The surface this binder covers on its target, a TfoX/Sxy family protein from Actinomycetota, is made of helices and neighbouring loops, with hydrophobic side chains lying among acidic residues and arginines. The binder is a 113-residue nanobody.

Target sequence: MTAQTPQEALARRIRRVLAGRQTREVSMFGGLSFMVDESLAVAARRDGSLLVRVDPAERDEVMQRPGAGPALMKSGRAMGDGWLAVAPDAVVDDDAVGFWVDVGLAARPQ

Starting nanobody: QVQLVESGGGLVQPGRSLRLSCAASGYTFKYATMAWYRQAPGKQRELVASIWSDGNTNYADSVKGRFTISRDNGKNTVYLQMNSLKPEDTAVYYCNVIYTDYWGQGTQVTVSS

The two are predicted to dock like this:
């Protein structure tokens, strides 16, 4: 068996959580984005962190959860108040991934 | 402390309808995928329907077209509208937060002529 990267491990958890949902995976800038109904919900980053779309009005509240923080681009610039990142060690369980996927799903543009 | 309380079960004749409710507390309901499972005597618990935080739904083949899952985030409540009930739908129905160990105690549905 080949060793899996942190990104591959997270992607497998995301796929499991999104089972039964129509999704499309898009590889971009070293990340693997999970498009749901043609809108990005979450992405698995190369380092095993989770990028999550968030309603800006809810961001401060959901950022209080363990491992959540500002989403930074590769350049180090913030991605804005519609995004957050979750540390790899906070997304190792299906219930944690399931919660964050539901945050991303709820935040989709109307 | 998470609590899930099902209600709305009962005894009905085939072809009739029931509406189940599950009131949730102690969980962030708007970010939960909610599910209804059922367990008939001597059988394994099976998924009936689920509803994502964005309102998207999934159904077991045996209930498609007859059952409708819905949610009211203002009331922290998930519903199962069960139309055209058949004797095969007889079971205890359970509410669950998917990917967690949070379950209700169940409500009995009996469909009998």
């Amino acid at each position: 068996m080949t060793a899996q990267t942190p990104q591959e491990a997270l992607a497998r958890r995301i796929r499991r959580v999104l089972a039964g949902r129509q999704t499309r995976e898009v590889s971009m800038f070293g990340g693997l984005s999970f498009m749901v109904d043609e809108s990005l919900a979450v992405a698995a980053r190369r380092d095993g962190s989770l990028l999550v779309r968030v309603d800006p009005a809810e961001r401060d509240e959901v950022m209080q959860r363990p491992g959540a923080g500002p989403a930074l681009m590769k350049s180090g610039r913030a991605m804005g108040d519609g995004w957050l990142a979750v540390a790899p060690d906070a997304v190792v369980d299906d219930d944690a991934v399931g919660f964050w996927v539901d945050v991303g799903l709820a935040a989709r543009p109307q | 402390q998470v609590q899930l309380v099902e209600s709305g079960g009962g005894l009905v004749q085939p072809g009739r309808s029931l509406r189940l409710s599950c009131a949730a507390s102690g969980y962030t309901f708007k970010y939960a995928t909610m599910a209804w499972y059922r367990q008939a005597p001597g059988k394994q618990r099976e998924l009936v329907a689920s509803i994502w935080s964005d309102g998207n739904t999934n159904y077991a083949d045996s209930v498609k077209g007859r059952f409708t899952i819905s949610r009211d985030n203002g009331k922290n409540t998930v519903y199962l509208q069960m139309n055209s009930l058949k004797p095969e739908d007889t079971a205890v129905y359970y509410c669950n937060v998917i990917y967690t160990d949070y379950w209700g105690q169940g409500t009995q549905v009996t469909v009998s002529s």

Residues are numbered sequentially along each chain, not by an antibody scheme. Every structure and effect here comes from computational prediction, and none is measured.

At the start, the nanobody's CDR1 and CDR2 loops meet around target D102, while CDR3 reaches target R16, V17 and D94. All mutations are in the nanobody, and each mutant is compared with the reference, the best design so far.

Q: What does K30R do in CDR1?

A: The predicted effect is negative. Arginine keeps lysine's salt bridge to target E58 and lies more closely against that residue, but the binder's neighbouring Y31 loses contact with target D102. The bulkier side chain may unsettle the loop in this setting.

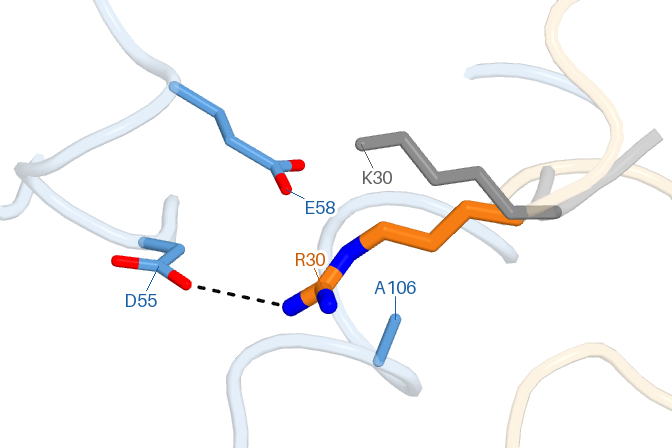
K30R near target E58 and A106, with the old side chain in gray, the new one in orange and target residues in blue. Here and below, any dashes link polar atoms that lie close in one sampled model; the discussion ignores those that don't recur across predictions.

Q: What about Y31V+S53Y, in CDR1 and CDR2?

A: This mutant is expected to be a much weaker binder, and it cannot be placed reliably on the target. In the reference, Y31 hydrogen-bonds to target E58 and rests against V62, F99, D102, V103 and A106, while binder S53 hydrogen-bonds to D102. Valine may be too short for the first site, tyrosine too large for the second, or both.

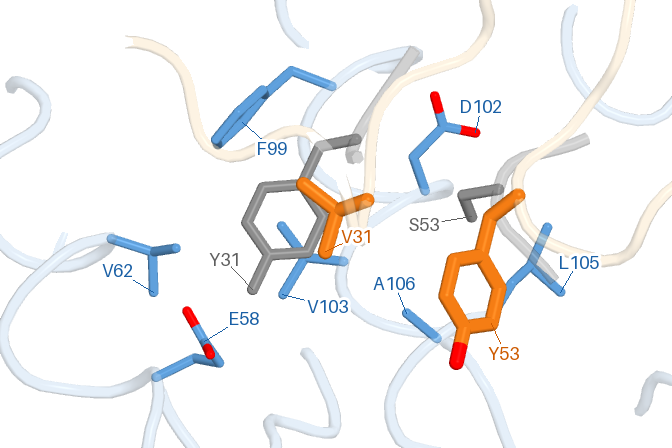
Y31V+S53Y with target E58, V62, F99, D102 and V103.

Q: How does A32L fare in CDR1?

A: The predicted effect is negative. Leucine, like alanine, only grazes target D102, and binder Y31 again loses contact with that residue. The added bulk seems to disturb the loop without offering anything in return.

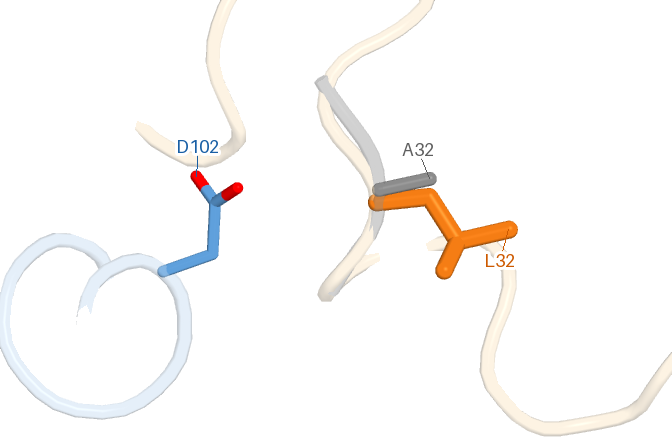
A32L beside target D102.

Q: What happens with Y31S+T100A, in CDR1 and CDR3?

A: The predicted effect is strongly negative, with no dependable binding position. Serine keeps a hydroxyl but lacks the ring that covers the hydrophobic patch around target V62, F99 and V103. Binder T100 only brushes target D95, so the missing ring is the likelier cause, though the two mutations are not separated.

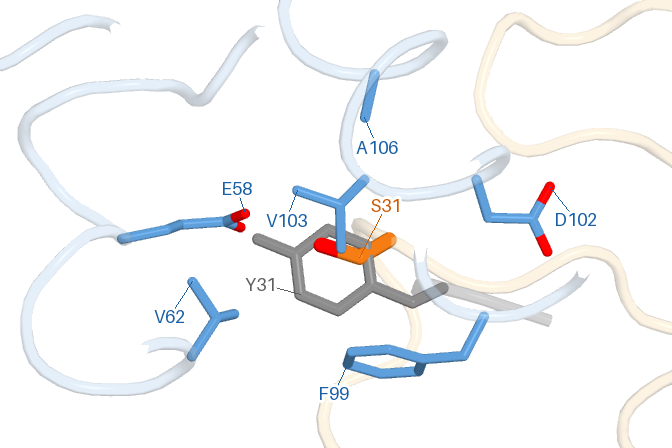
Y31S with target E58, V62, F99 and V103.

Q: And Y31W+D54V+Y99F, one mutation in each CDR?

A: A much weaker binder is expected, and its placement is uncertain. Tryptophan enlarges the ring at 31. Valine removes the charge that lets binder D54 form salt bridges with target R21 and R108. Phenylalanine lacks the hydroxyl of Y99, a residue that hydrogen-bonds to the backbone of target R16. Any of these could matter.

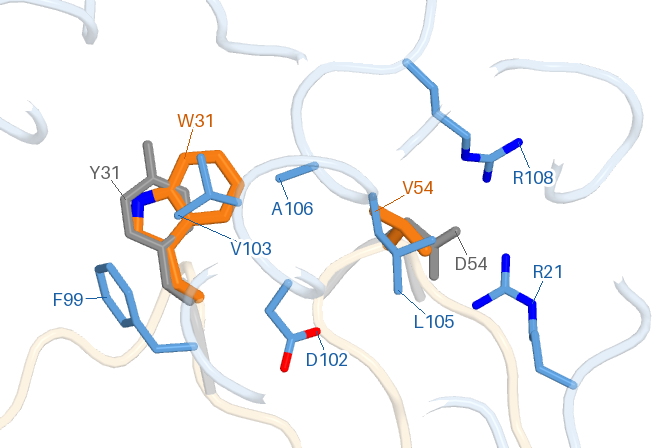
Y31W and D54V, laid onto the reference's pose, with target R21, F99, V103 and R108.

Q: What does Y31R+D54E+Y99E do at the same positions?

A: Here too the predicted effect is strongly negative, and no trustworthy complex emerges. Judging from the reference, arginine brings a charge to a largely hydrophobic patch, and E99 puts an acid near target D94. D54E keeps its charge but lengthens its reach. Their separate effects are unknown.

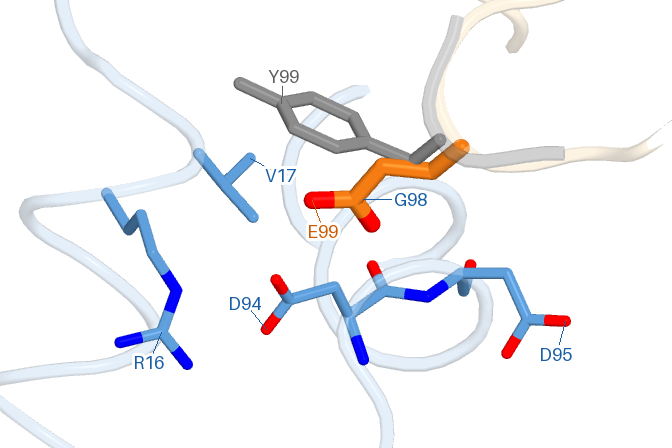
Y99E, laid onto the reference's pose, with target R16, V17, D94 and D95.

Q: What comes of T33S+Y99L, in CDR1 and CDR3?

A: The mutant is expected to bind far more weakly. S33 keeps a hydrogen bond to target D102, but the backbone bonds from binder positions 33 and 53 to that residue disappear, as does Y31's contact with it. L99 still touches target V17 but loses D94 and the bond to R16. Two parts of the interface thus loosen together.

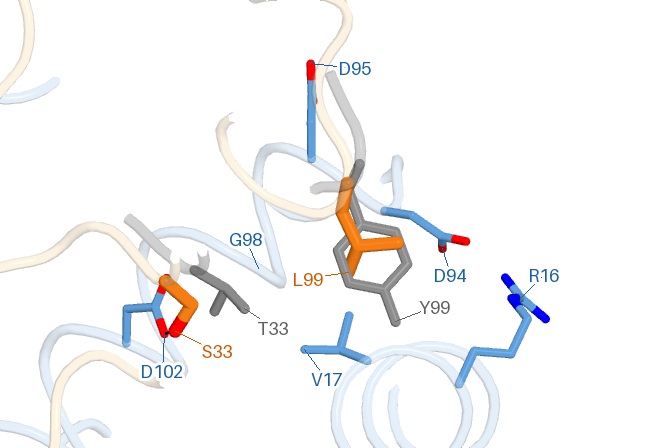
T33S+Y99L with target R16, V17, D94 and D102.

Q: What does Y31H do alone?

A: Its predicted effect is large and negative, leaving the nanobody without a reliable position. Histidine is aromatic and can hydrogen-bond, but it is smaller and more polar than tyrosine. This single mutation suggests that the patch around target V62, F99 and V103 needs a broader, more hydrophobic ring.

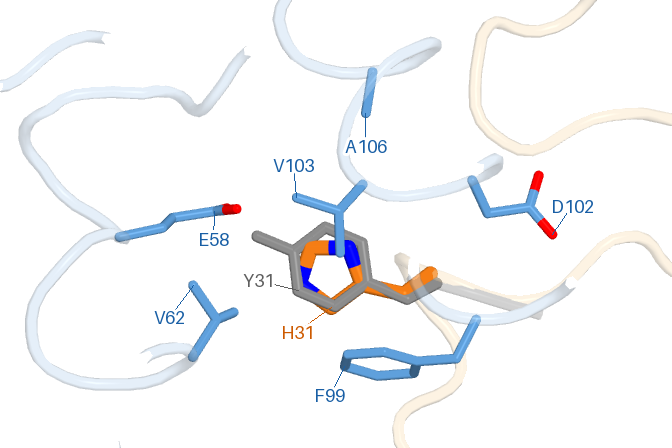
Y31H with target E58, V62, F99 and V103.

Q: How about N56T in CDR2?

A: The predicted effect is neutral, so the reference stays. Threonine keeps the contact with target R21 and adds a hydrogen bond to it, while binder W52 gains contact with target V17. Extra contacts do not necessarily improve a design.

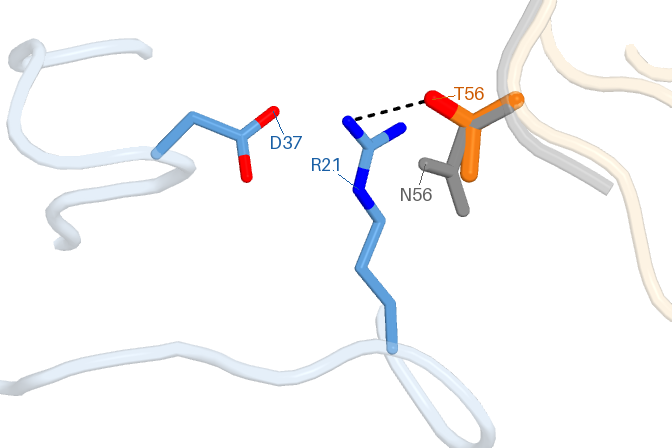
N56T near target R21 and D37.

Q: What does N58K do in CDR2?

A: This mutant is expected to be a stronger binder and becomes the reference. Asparagine sits at the fringe of target G20 and lysine at the fringe of A19, so the contacts do not explain the gain.

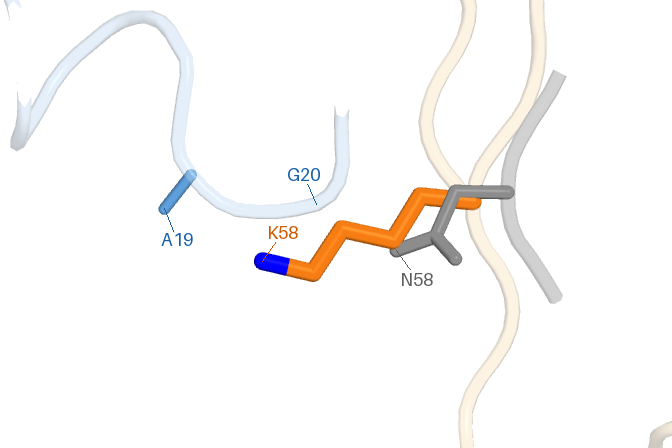
N58K beside target A19 and G20.

Q: What happens with Y31F+D54E+Y99R?

A: The predicted effect is strongly negative, and the binding position is unresolved. Phenylalanine keeps the ring at 31, where the current reference shows no hydrogen bond to target E58 anyway. E54 lengthens the acid facing target R21 and R108, and R99 replaces a ring lying against target V17, D94 and D95. F31 cannot be judged separately.

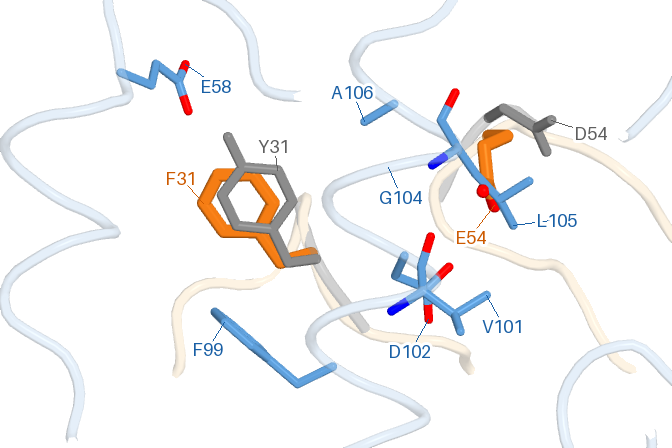
Y31F and D54E, laid onto the reference's pose, with target E58, F99, D102 and L105.

Q: How does N56G+Y99W fare?

A: The predicted effect is positive, and both mutations enter the reference. Glycine gives up most of the contact with target R21. Tryptophan loses the hydrogen bond to target R16 but lies against R16, V17, D94 and D95. Binder K58 now hydrogen-bonds to the backbone of target A19 and touches G20. A more flexible CDR2 or a broader ring could each help.

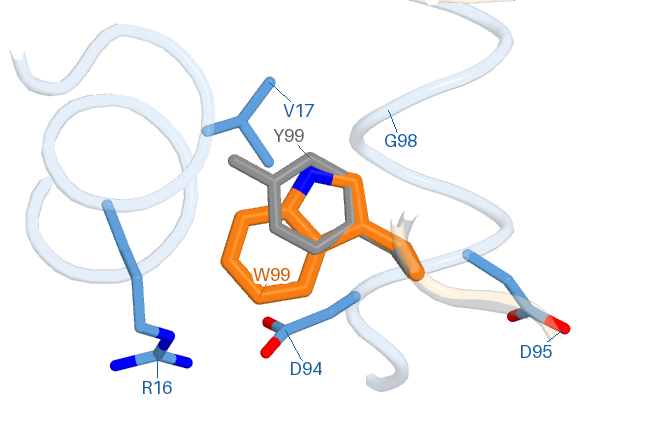
Y99W with target R16, V17, D94 and D95.

Q: What does the reversion K58N do?

A: Predicted binding is essentially unchanged, and K58 stays. Asparagine loses the hydrogen bond to target A19 and only skims A19 and G20. Lysine's earlier advantage apparently depends on the rest of the design.

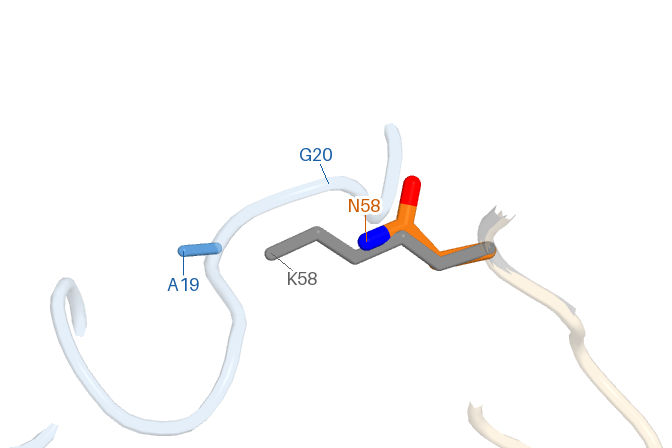
K58N beside target A19 and G20.

Q: What about K30R+W99Y?

A: The predicted effect is neutral, and the reference is kept. R30 holds the salt bridge to target E58 and lies closer against it. Y99 regains the hydrogen bond to the target's R16 backbone while still touching V17, D94 and D95. Either ring appears workable at 99, though the two mutations could offset each other.

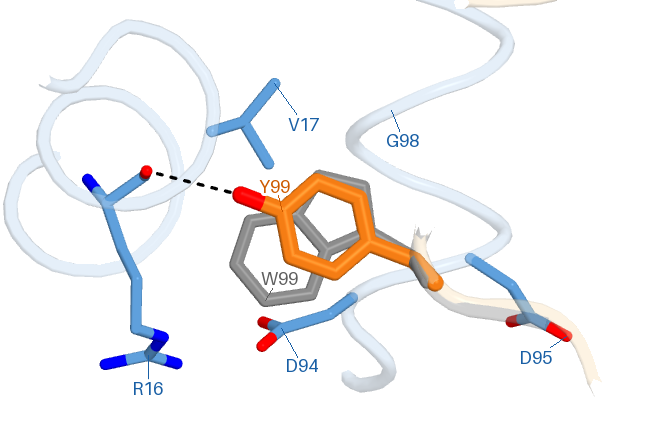
W99Y with target R16, V17, D94 and D95.

Q: What does T100N do in CDR3?

A: A weaker binder is expected. Both side chains make only glancing contact with target D95, so the contacts offer no explanation. Threonine's branched shape may help support the loop.

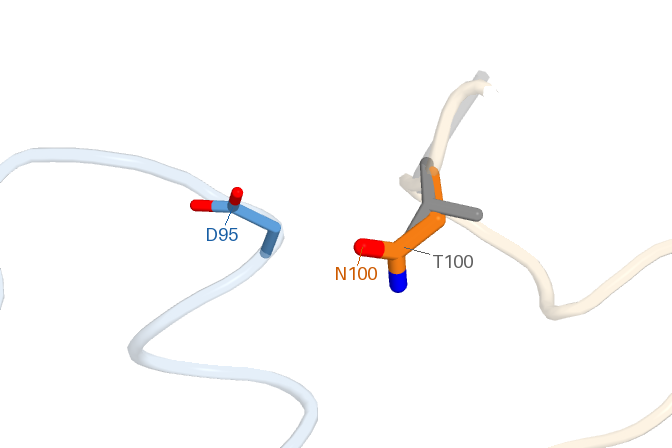
T100N beside target D95.

Q: And K30R+I98A+W99Y?

A: This mutant is expected to bind more strongly and becomes the reference. R30 forms salt bridges with both E58 and E61 on the target, and Y99 bonds to the R16 backbone. Since K30R+W99Y is neutral against the same reference, I98A makes the difference in this combination. Neither isoleucine nor alanine at 98 steadily touches the target, so the effect is probably indirect, perhaps through the shape of CDR3.

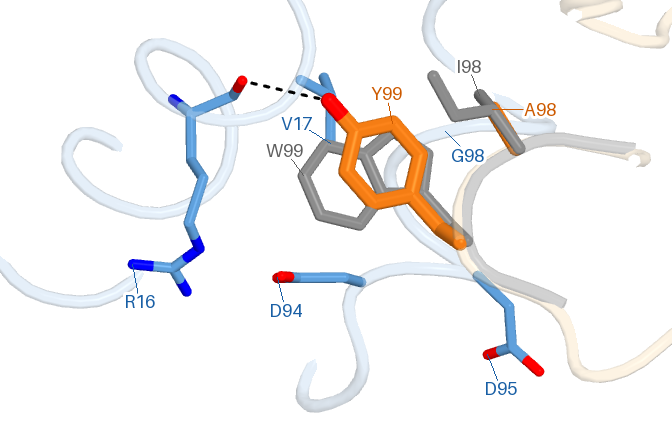
I98A and W99Y with target R16, V17, D94 and D95.

Q: What comes of Y31V+S53N?

A: The predicted effect is strongly negative. V31 touches only target D102 and V103, losing E58, V62, F99 and A106. N53 touches target L105 and A106 and keeps a bond to the D102 backbone, but loses serine's other bonds to that residue. Binder W52 and D54 also lose their links to target V17 and L105, respectively, suggesting that the disturbance spreads along CDR2.

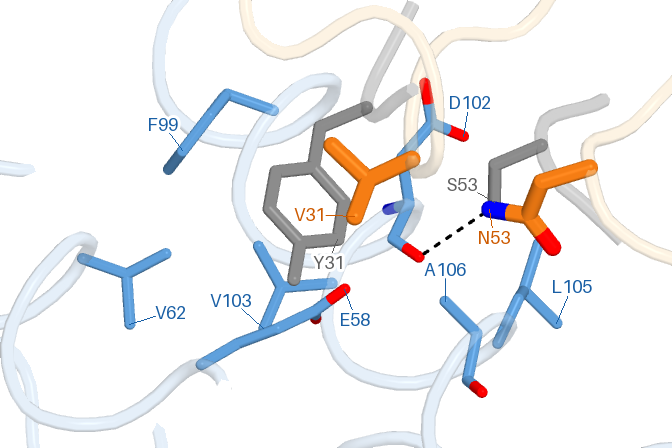
Y31V+S53N with target E58, V62, F99, D102, V103 and L105.

The best design overall carries K30R+N56G+N58K+I98A, with tyrosine back at 99. Its interface is modelled with confidence, and it is expected to be a much stronger binder than the starting nanobody.

Final nanobody: QVQLVESGGGLVQPGRSLRLSCAASGYTFRYATMAWYRQAPGKQRELVASIWSDGGTKYADSVKGRFTISRDNGKNTVYLQMNSLKPEDTAVYYCNVAYTDYWGQGTQVTVSS

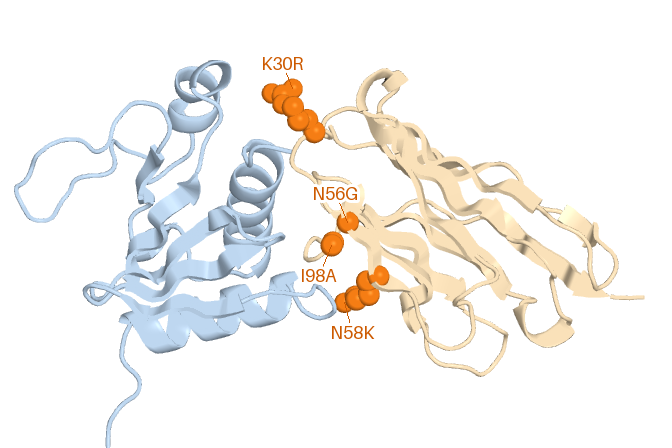
The final complex, with the target in pale blue, the binder in pale orange and side chains that differ from the start as orange spheres.

So what does this target want? The predictions favor tyrosine at binder position 31, covering target V62, F99, V103 and A106 and reaching E58. Every mutant that replaces it fares far worse, though only histidine is tried alone. They also favor the small hydroxyl residues T33 and S53 around target D102, and D54 between target R21 and R108, although these are only changed in combinations. Binder W52, never varied, lies against target L18, R21 and L105.

Toward the edges, the predictions favor tyrosine or tryptophan at 99, against target R16, V17, D94 and D95, and a basic residue at 30 facing target E58. Arginine there hurts alone but belongs to the best combination, which also has G56, K58 and a small A98. The changes to avoid are losing the tyrosine at 31, adding bulk at 32, replacing T100 with asparagine, and combinations that disturb the hydrogen bonds around target D102.